# Side-chain swaps in a minibinder against a bacterial putative restriction endonuclease domain-containing protein

The target is a putative restriction endonuclease domain-containing protein from bacteria, or one domain of it: MVISQSEYYISPQEYLEGEKVSDIKHEYIDGQVYAMAGASDAHVTVVGNVFILLRNHLRGSGCRVYMADMKAQIDVINRYFYPDVMVTCDTRDRESEYFKSYPCLIIEVLSESTEGFDRGKKFASYRHLESLQEYVLISPDRMSVECFRRNDQGQWVLYPYEQEQEVHLASVDFRCAIAEIYEDVLS

The starting design is a 67-residue minibinder: RRAEIRSLRRKIEYHRERFERDARAIAEAARRGEISEEEARERYERAVVFFEFVQDRLEYKLELAEQ

The predicted pose of the binder on its target:
């Protein structure tokens, strides 16, 4: 039995207001908030490496790169997530201060607690974003980068990258040796 | 201003009472075997997250109103 469905619903407005004053971050799924756990050294280092690489690559391009603290809004299904790294090149996102609605690239760095969700339901949620061209999963404990790239038919094709390979993120015309993503991570 | 403060305090008390009621209901359901202890833990944790989120927002608004 559902214990009073109406009692456990937080509106999107209430969520956004509450996030401004909360001591921790929460992701939001249609009325429900989910507290986020802290990240490991390896996780944070991978996020930082990827952010620097993309920020340098996209400097002057009109695209903005965000890490950790910027929300992705999936309005059609009433979701807010905090991607580890997010790129948006859409000028409409410059009008929003606390979330972005039109990312072309989302990168999640995996953890044991979130991997199943990141691969399944979170990816399914992100696929509702018509702007999204690539969804990337990065393992912090071994050289593994999995890029799911949307083609012209709306299909999501997997391009895996492993040790000694060059990572290609076509959505932003970016390439790097996979080792650059793992600088100071696997030692 | 005074009316807003009273309203916020009532909401804070309401949600505290709601959380306590919900926590007891979860524990009782587990005791009766209607849900597993693992499910009860998950529901309790979710109730705590919801309660703390709502209360933090209300207490912040109350602090602003009392300034």
């Amino acid at each position: 039995m559902v214990i009073s469905q109406s009692e456990y619903y937080i509106s999107p407005q209430e969520y956004l207001e509450g996030e401004k004053v909360s001591d921790i971050k929460h992701e939001y799924i249609d009325g429900q908030v989910y507290a986020m756990a802290g990240a490991s050294d390896a996780h944070v280092t991978v996020v930082g490496n990827v952010f620097i690489l993309l920020r340098n690559h996209l400097r002057g391009s009109g695209c903005r790169v965000y890490m950790a603290d910027m929300k992705a809004q999936i309005d059609v299904i009433n979701r807010y997530f905090y991607p580890d790294v997010m790129v948006t090149c859409d000028t409409r996102d410059r009008e929003s201060e606390y979330f972005k609605s039109y990312p072309c690239l989302i990168i999640e760095v995996l953890s044991e607690s979130t991997e199943g969700f990141d691969r399944g339901k979170k990816f399914a949620s992100y696929r509702h974003l018509e702007s999204l061209q690539e969804y990337v999963l990065i393992s912090p404990d071994r050289m593994s980068v999995e890029c799911f790239r949307r083609n012209d038919q709306g299909q999501w094709v997997l391009y895996p990258y492993e040790q000694e390979q060059e990572v290609h993120l076509a959505s932003v015309d970016f390439r790097c040796a996979i080792a650059e993503i793992y600088e100071d991570v696997l030692s | 201003r005074r009316a807003e403060i009273r309203s916020l305090r009532r909401k804070i008390e309401y949600h505290r009472e709601r959380f306590e009621r919900d926590a007891r209901a979860i524990a009782e359901a587990a005791r009766r075997g209607e849900i597993s202890e693992e499910e009860a833990r998950e529901r309790y944790e979710r109730a705590v997250v919801f309660f703390e989120f709502v209360q933090d927002r209300l207490e912040y608004k109350l602090e602003l109103a009392e300034q």

All structures and outcomes here are predicted by a model, and none has been measured in the laboratory.

(1) With R18H+V49W, the design is less likely to bind than the start, by the model. Originally, binder R18 on helix 1 forms a salt bridge and a backbone hydrogen bond with target E7 and lies against target Y8, while binder V49 on helix 2 rests on target V33 and A35. The variant cannot be placed reliably, so the lost charge and the added bulk are both possible causes. The start remains the running best.

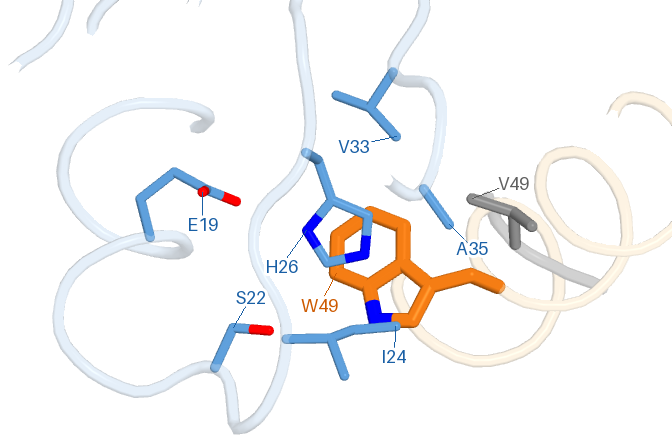
Binder swap V49W, with the old side chain in gray, the new one in orange and target residues, including H26, V33 and A35, in blue. Each close-up shows one of several predicted models, with close polar atoms joined by dashes; the text counts only contacts that most of the models share.

(2) Y60W leaves computed binding about the same and is not kept. At this helix 2 position, tyrosine and tryptophan both lean on target V21, and the larger ring finds no new partner.

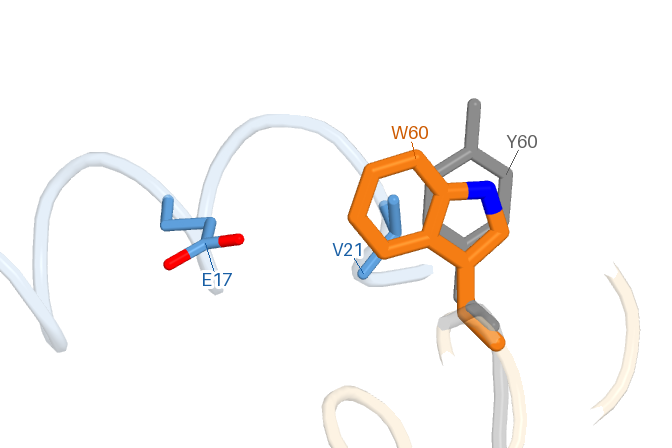
Binder swap Y60W beside target E17 and V21.

(3) R46N+F53Y is expected to give a weaker binder and is dropped. On helix 2 of the running best, R46 hydrogen-bonds to target Q32 and the V33 backbone and lies against Y34. Binder F53 sits among target I10, Y15, G18, E19, H26 and V33. The variant has no dependable binding position; asparagine may be too short, or the new hydroxyl may fit poorly in a largely nonpolar pocket.

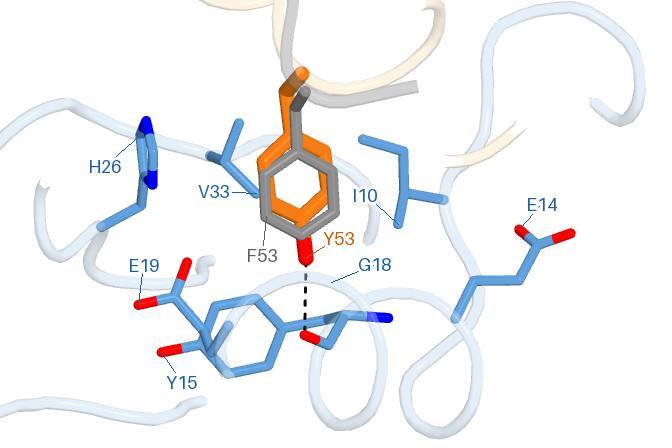
Binder swap F53Y among target I10, Y15, G18, H26 and V33.

(4) With R57L, the modelled interface improves, and this design becomes the running best. On helix 2, leucine keeps the arginine's packing against target E14, E17 and G18 but gives up the salt bridge to E17. The binder shifts, so that its K61 pairs with target E17 and its H15 meets target Y8, while its R18, D22 and R46 lose hydrogen bonds to target E7, Y8 and Q32, respectively. A compact nonpolar side chain may sit better over the glycine of the target helix, with K61 taking over the charge pairing.

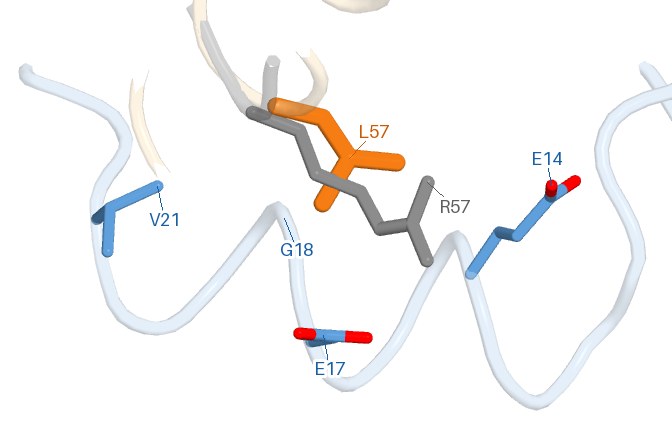
Binder swap R57L against target E14, E17, G18 and V21.

(5) After R46L+F50L+F53K+L57T, computed binding goes down sharply, and the running best stands. These helix 2 positions previously cover much of the target site: binder R46 on Y34, F50 on Y8 and I10, F53 in its pocket and L57 over G18. No reliable complex emerges. Burying a lysine charge is a plausible cost, but it cannot be separated from the other swaps.

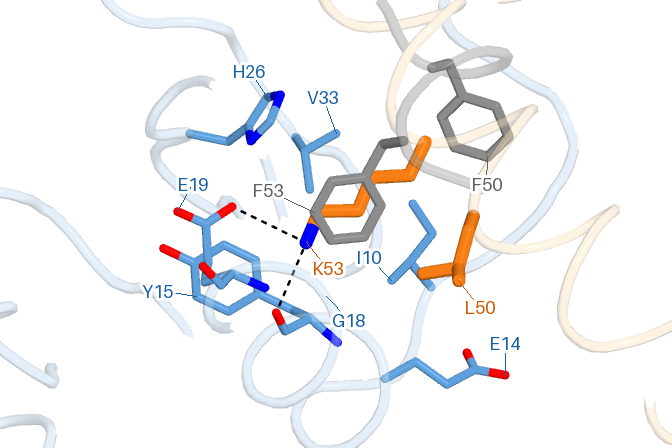
Binder swaps F53K and F50L near target I10, Y15, H26 and V33.

(6) K61R makes the design more likely to bind, by the model, and is carried forward. Arginine, late in helix 2, keeps the lysine's salt bridge to target E17 and also packs against that residue. Its broad, flat charged group probably covers the glutamate better than an amine does.

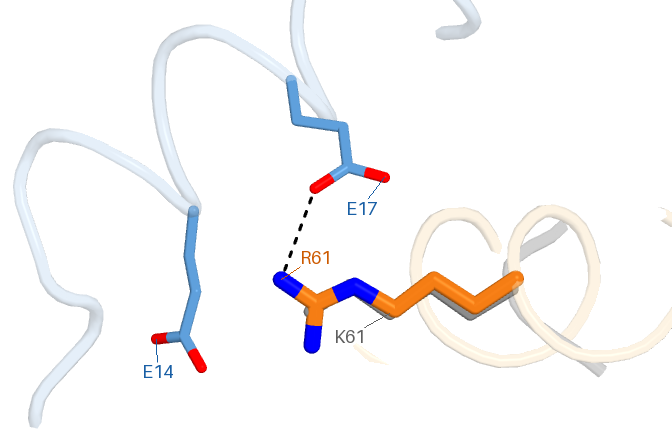
Binder swap K61R with target E14 and E17.

(7) With V49I+D56E+L57E+R61Y, the modelled interface deteriorates severely, and none of the swaps is kept. Beforehand, binder V49 touches target V33 and A35, binder D56 grazes target V21, and binder L57 and R61 both meet target E17. The model finds no convincing placement afterwards. Adding an acid and removing a positive charge beside target E14 and E17 could cause repulsion, though no swap is isolated here.

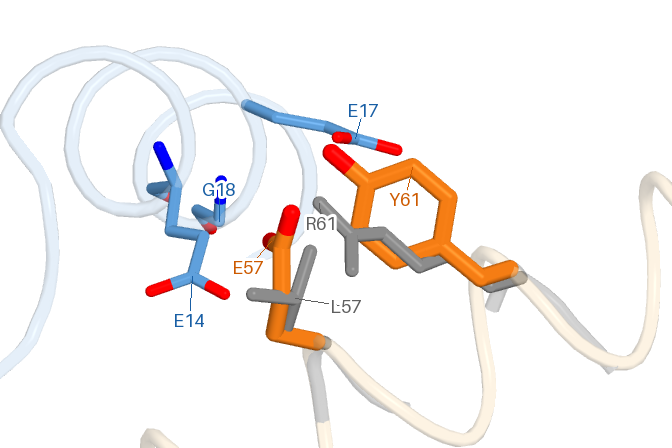
Binder swaps L57E and R61Y, superimposed on the earlier design's pose, near target E14, E17 and G18.

(8) D22K+F53H is expected to make a much weaker binder and is discarded. In the running best, D22 on helix 1 again hydrogen-bonds to target Y8, and binder F53 fills its pocket. The variant's contacts are too uncertain to read. The charge reversal, the smaller and more polar ring, or both could be responsible.

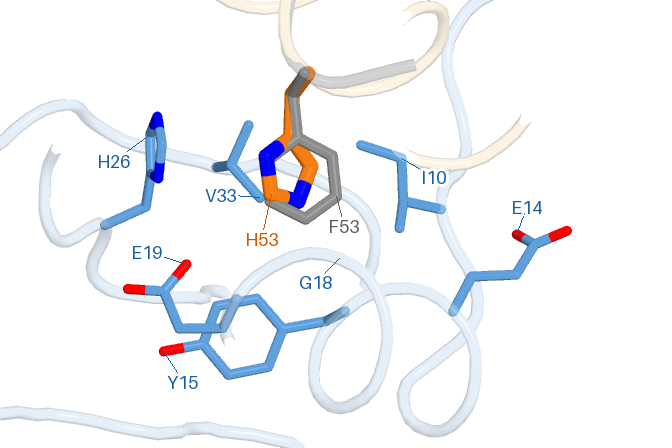
Binder swap F53H, overlaid on the earlier design's pose, among target I10, Y15, H26 and V33.

(9) R46L+Y60L sends computed binding far down, leaving the running best unchanged. Before the swaps, binder R46 hydrogen-bonds to the target V33 backbone and lies against Y34, and binder Y60 covers target V21; afterwards, the binder has no settled position. A leucine side chain offers neither a hydrogen bond nor a flat ring, so either swap may contribute.

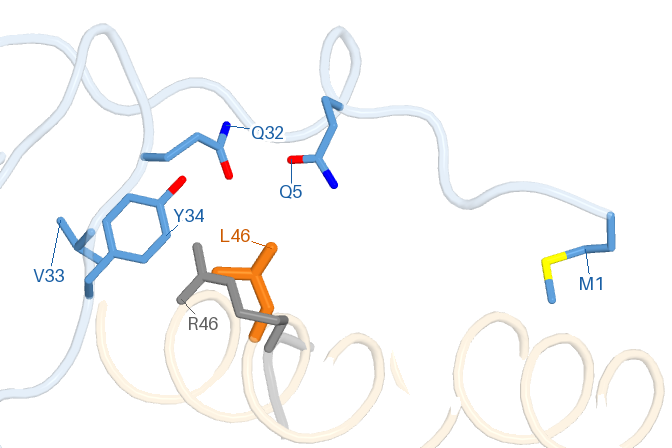
Binder swap R46L near target Q32, V33 and Y34.

(10) With F53A+Y60F, the design is far less likely to bind, by the model, and is set aside. Alanine removes the ring that contacts target I10, Y15, G18, H26 and V33, whereas phenylalanine removes only a hydroxyl from the ring on target V21. The emptied pocket seems the likelier cause, although the swaps come together and yield no trustworthy complex.

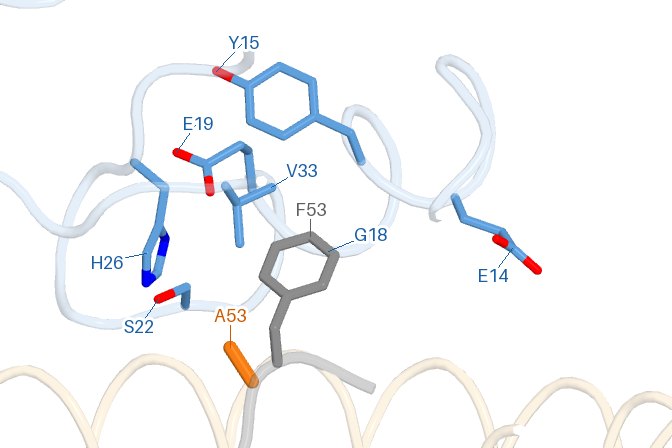
Binder swap F53A with target Y15, G18, H26 and V33.

(11) D22E makes no clear difference to computed binding, so the aspartate stays. The longer glutamate loses the hydrogen bond to target Y8 and finds no lasting replacement, which suggests that this bond contributes little.

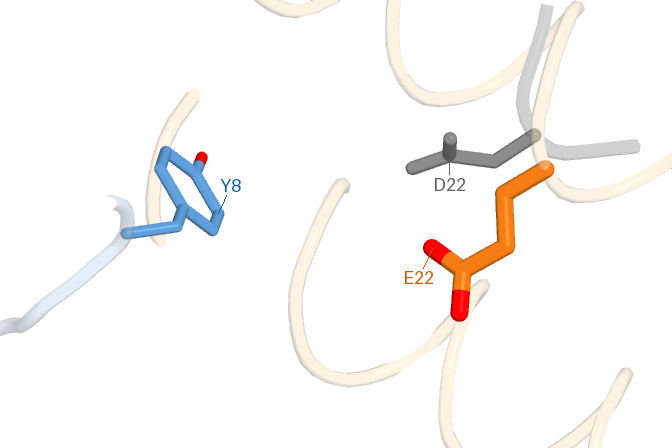
Binder swap D22E beside target Y8.

(12) With H15K+Y60H, the modelled interface improves greatly, giving a new running best. On helix 1, binder H15 has by now no consistent partner, while the lysine replacing it brushes target E7, and neighboring binder Y14 gains a hydrogen bond to E7. Binder H60 rests on target V21 as the tyrosine does. Extra positive charge near E7 may help, but these modest changes do not fully explain so large a gain, and neither swap can be credited alone.

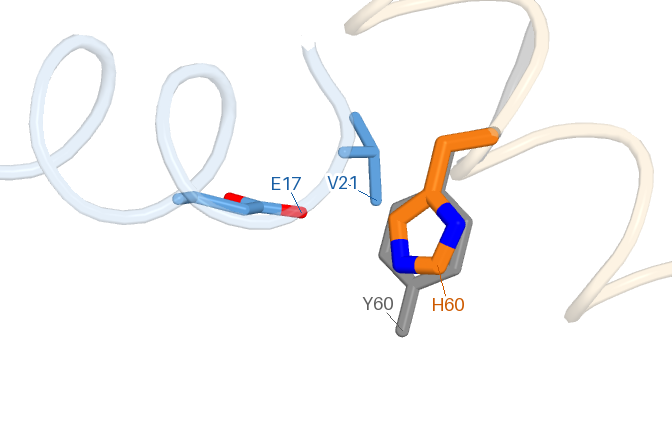
Binder swap Y60H next to target E17 and V21.

(13) R46E+F53L is expected to yield a far weaker binder and is not adopted. In the running best, binder R46 hydrogen-bonds to target Q32 and lies on Y34, with binder F53 still in its pocket. The variant cannot be positioned with confidence. Glutamate reverses the charge at 46, and leucine, though nonpolar, may fill the pocket less well than a ring.

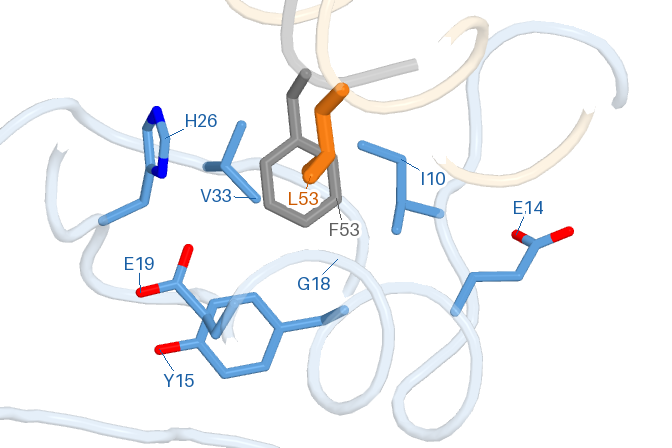
Binder swap F53L among target I10, Y15, G18, H26 and V33.

(14) With F53I alone, computed binding falls steeply, and the phenylalanine is retained. Its contacts with target I10, Y15, G18, H26 and V33 give way to no reliable binding position at all. This design isolates binder position 53 and suggests that nonpolar character is not enough: the pocket appears to need the reach and flat shape of the phenyl ring.

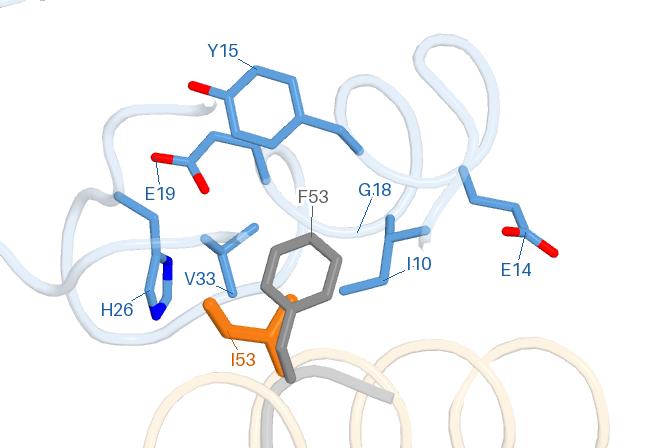
Binder swap F53I, placed on the earlier design's pose, with target I10, Y15, H26 and V33.

(15) A25E leaves the design about as likely to bind, by the model, and is not carried forward. Neither side chain at this helix 1 position keeps contact with the target, which is consistent with the lack of effect.

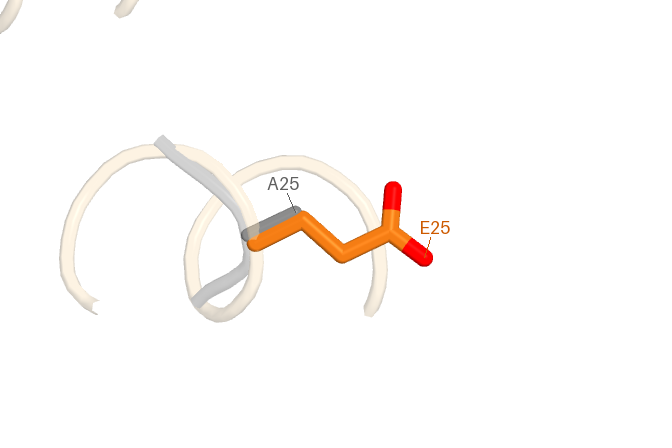
Binder swap A25E, with no target residue near enough to be drawn.

(16) Under R61Y, the modelled interface deteriorates, so the arginine stays. Tyrosine still lies against target E17 and hydrogen-bonds to it, but the salt bridge is gone. Since lysine and arginine both form that bridge, the likely missing feature is positive charge.

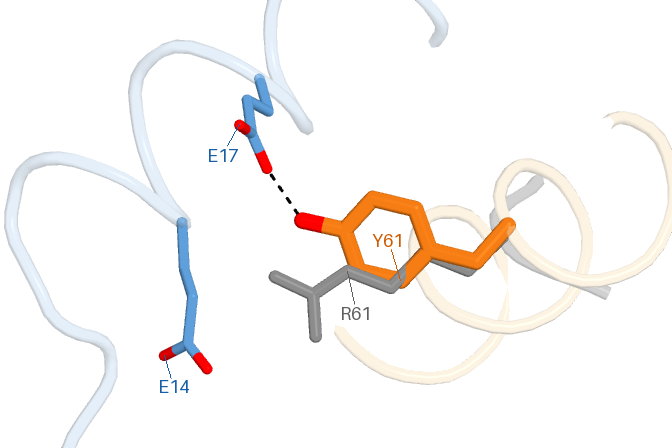
Binder swap R61Y beside target E14 and E17.

(17) R18M+F51Y+Q55K+D56T is expected to give a stronger binder and becomes the running best. Binder M18 keeps the packing on target E7 and Y8 without the arginine's salt bridge. Binder T56 settles against target V21, which the aspartate only grazes, while positions 51 and 55 on helix 2 have no stable target contact before or after. Better nonpolar packing may explain the gain, but the share of each swap is unknown.

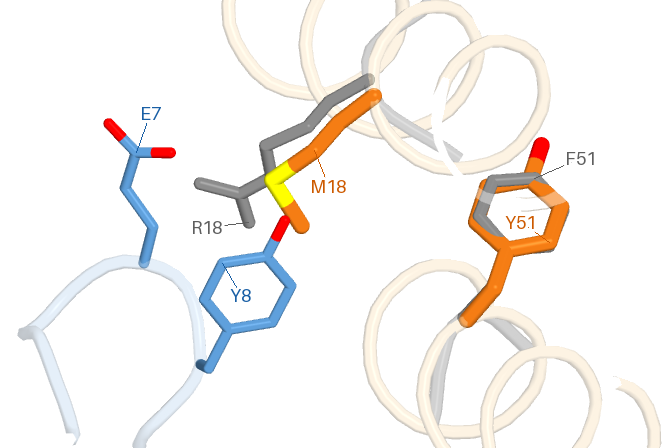
Binder swaps R18M and F51Y, shown with target E7 and Y8.

(18) With V54T, computed binding holds about level, and the valine is kept. Both of these similarly shaped side chains reach from helix 2 to target I10, so the contact appears to tolerate a hydroxyl without benefiting from it.

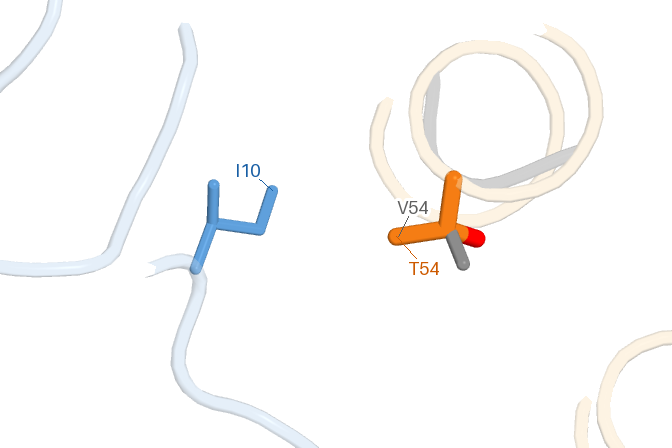
Binder swap V54T against target I10.

The overall best is design 17, which carries H15K+R18M+F51Y+Q55K+D56T+R57L+Y60H+K61R. Its interface is predicted with confidence, and by the model it is far more likely to bind than the start.

Final sequence: RRAEIRSLRRKIEYKREMFERDARAIAEAARRGEISEEEARERYERAVVFYEFVKTLLEHRLELAEQ

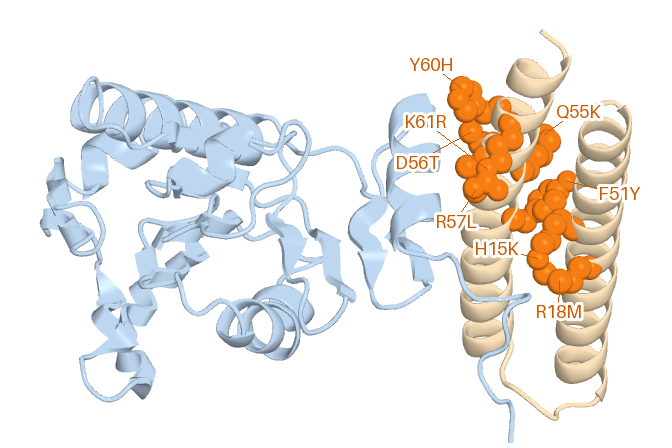
The whole final complex, with the target in pale blue, the binder in pale orange and the side chains that differ from the start as orange spheres.

Against this target, the predictions favor a largely nonpolar face on binder helix 2, centered on F53 in the pocket formed by target I10, Y15, G18, H26 and V33. Every design that replaces this phenylalanine fares worse, although only isoleucine is tried alone. Around it, binder V49 covers target V33 and A35, binder F50 covers target Y8 and I10, and valine or threonine at 54 meets target I10. Along the target helix, the model prefers leucine to arginine at binder position 57, over target G18, and prefers arginine to lysine or tyrosine at 61, paired with target E17.

At the edges, the favored design sets binder T56 and H60 against target V21, and binder Y14, K15 and M18 around target E7, with M18 also reaching target Y8; the swaps among these are supported only in combination. Binder R46, on target Q32 and Y34, appears worth keeping, though it is never changed alone. The swaps tried singly at binder positions 22, 25 and 60 matter little. The predictions argue most clearly against losing the phenyl ring at 53 or the positive charge at 61, and more tentatively against a bulky residue at 49 or an acid facing target E14 and E17.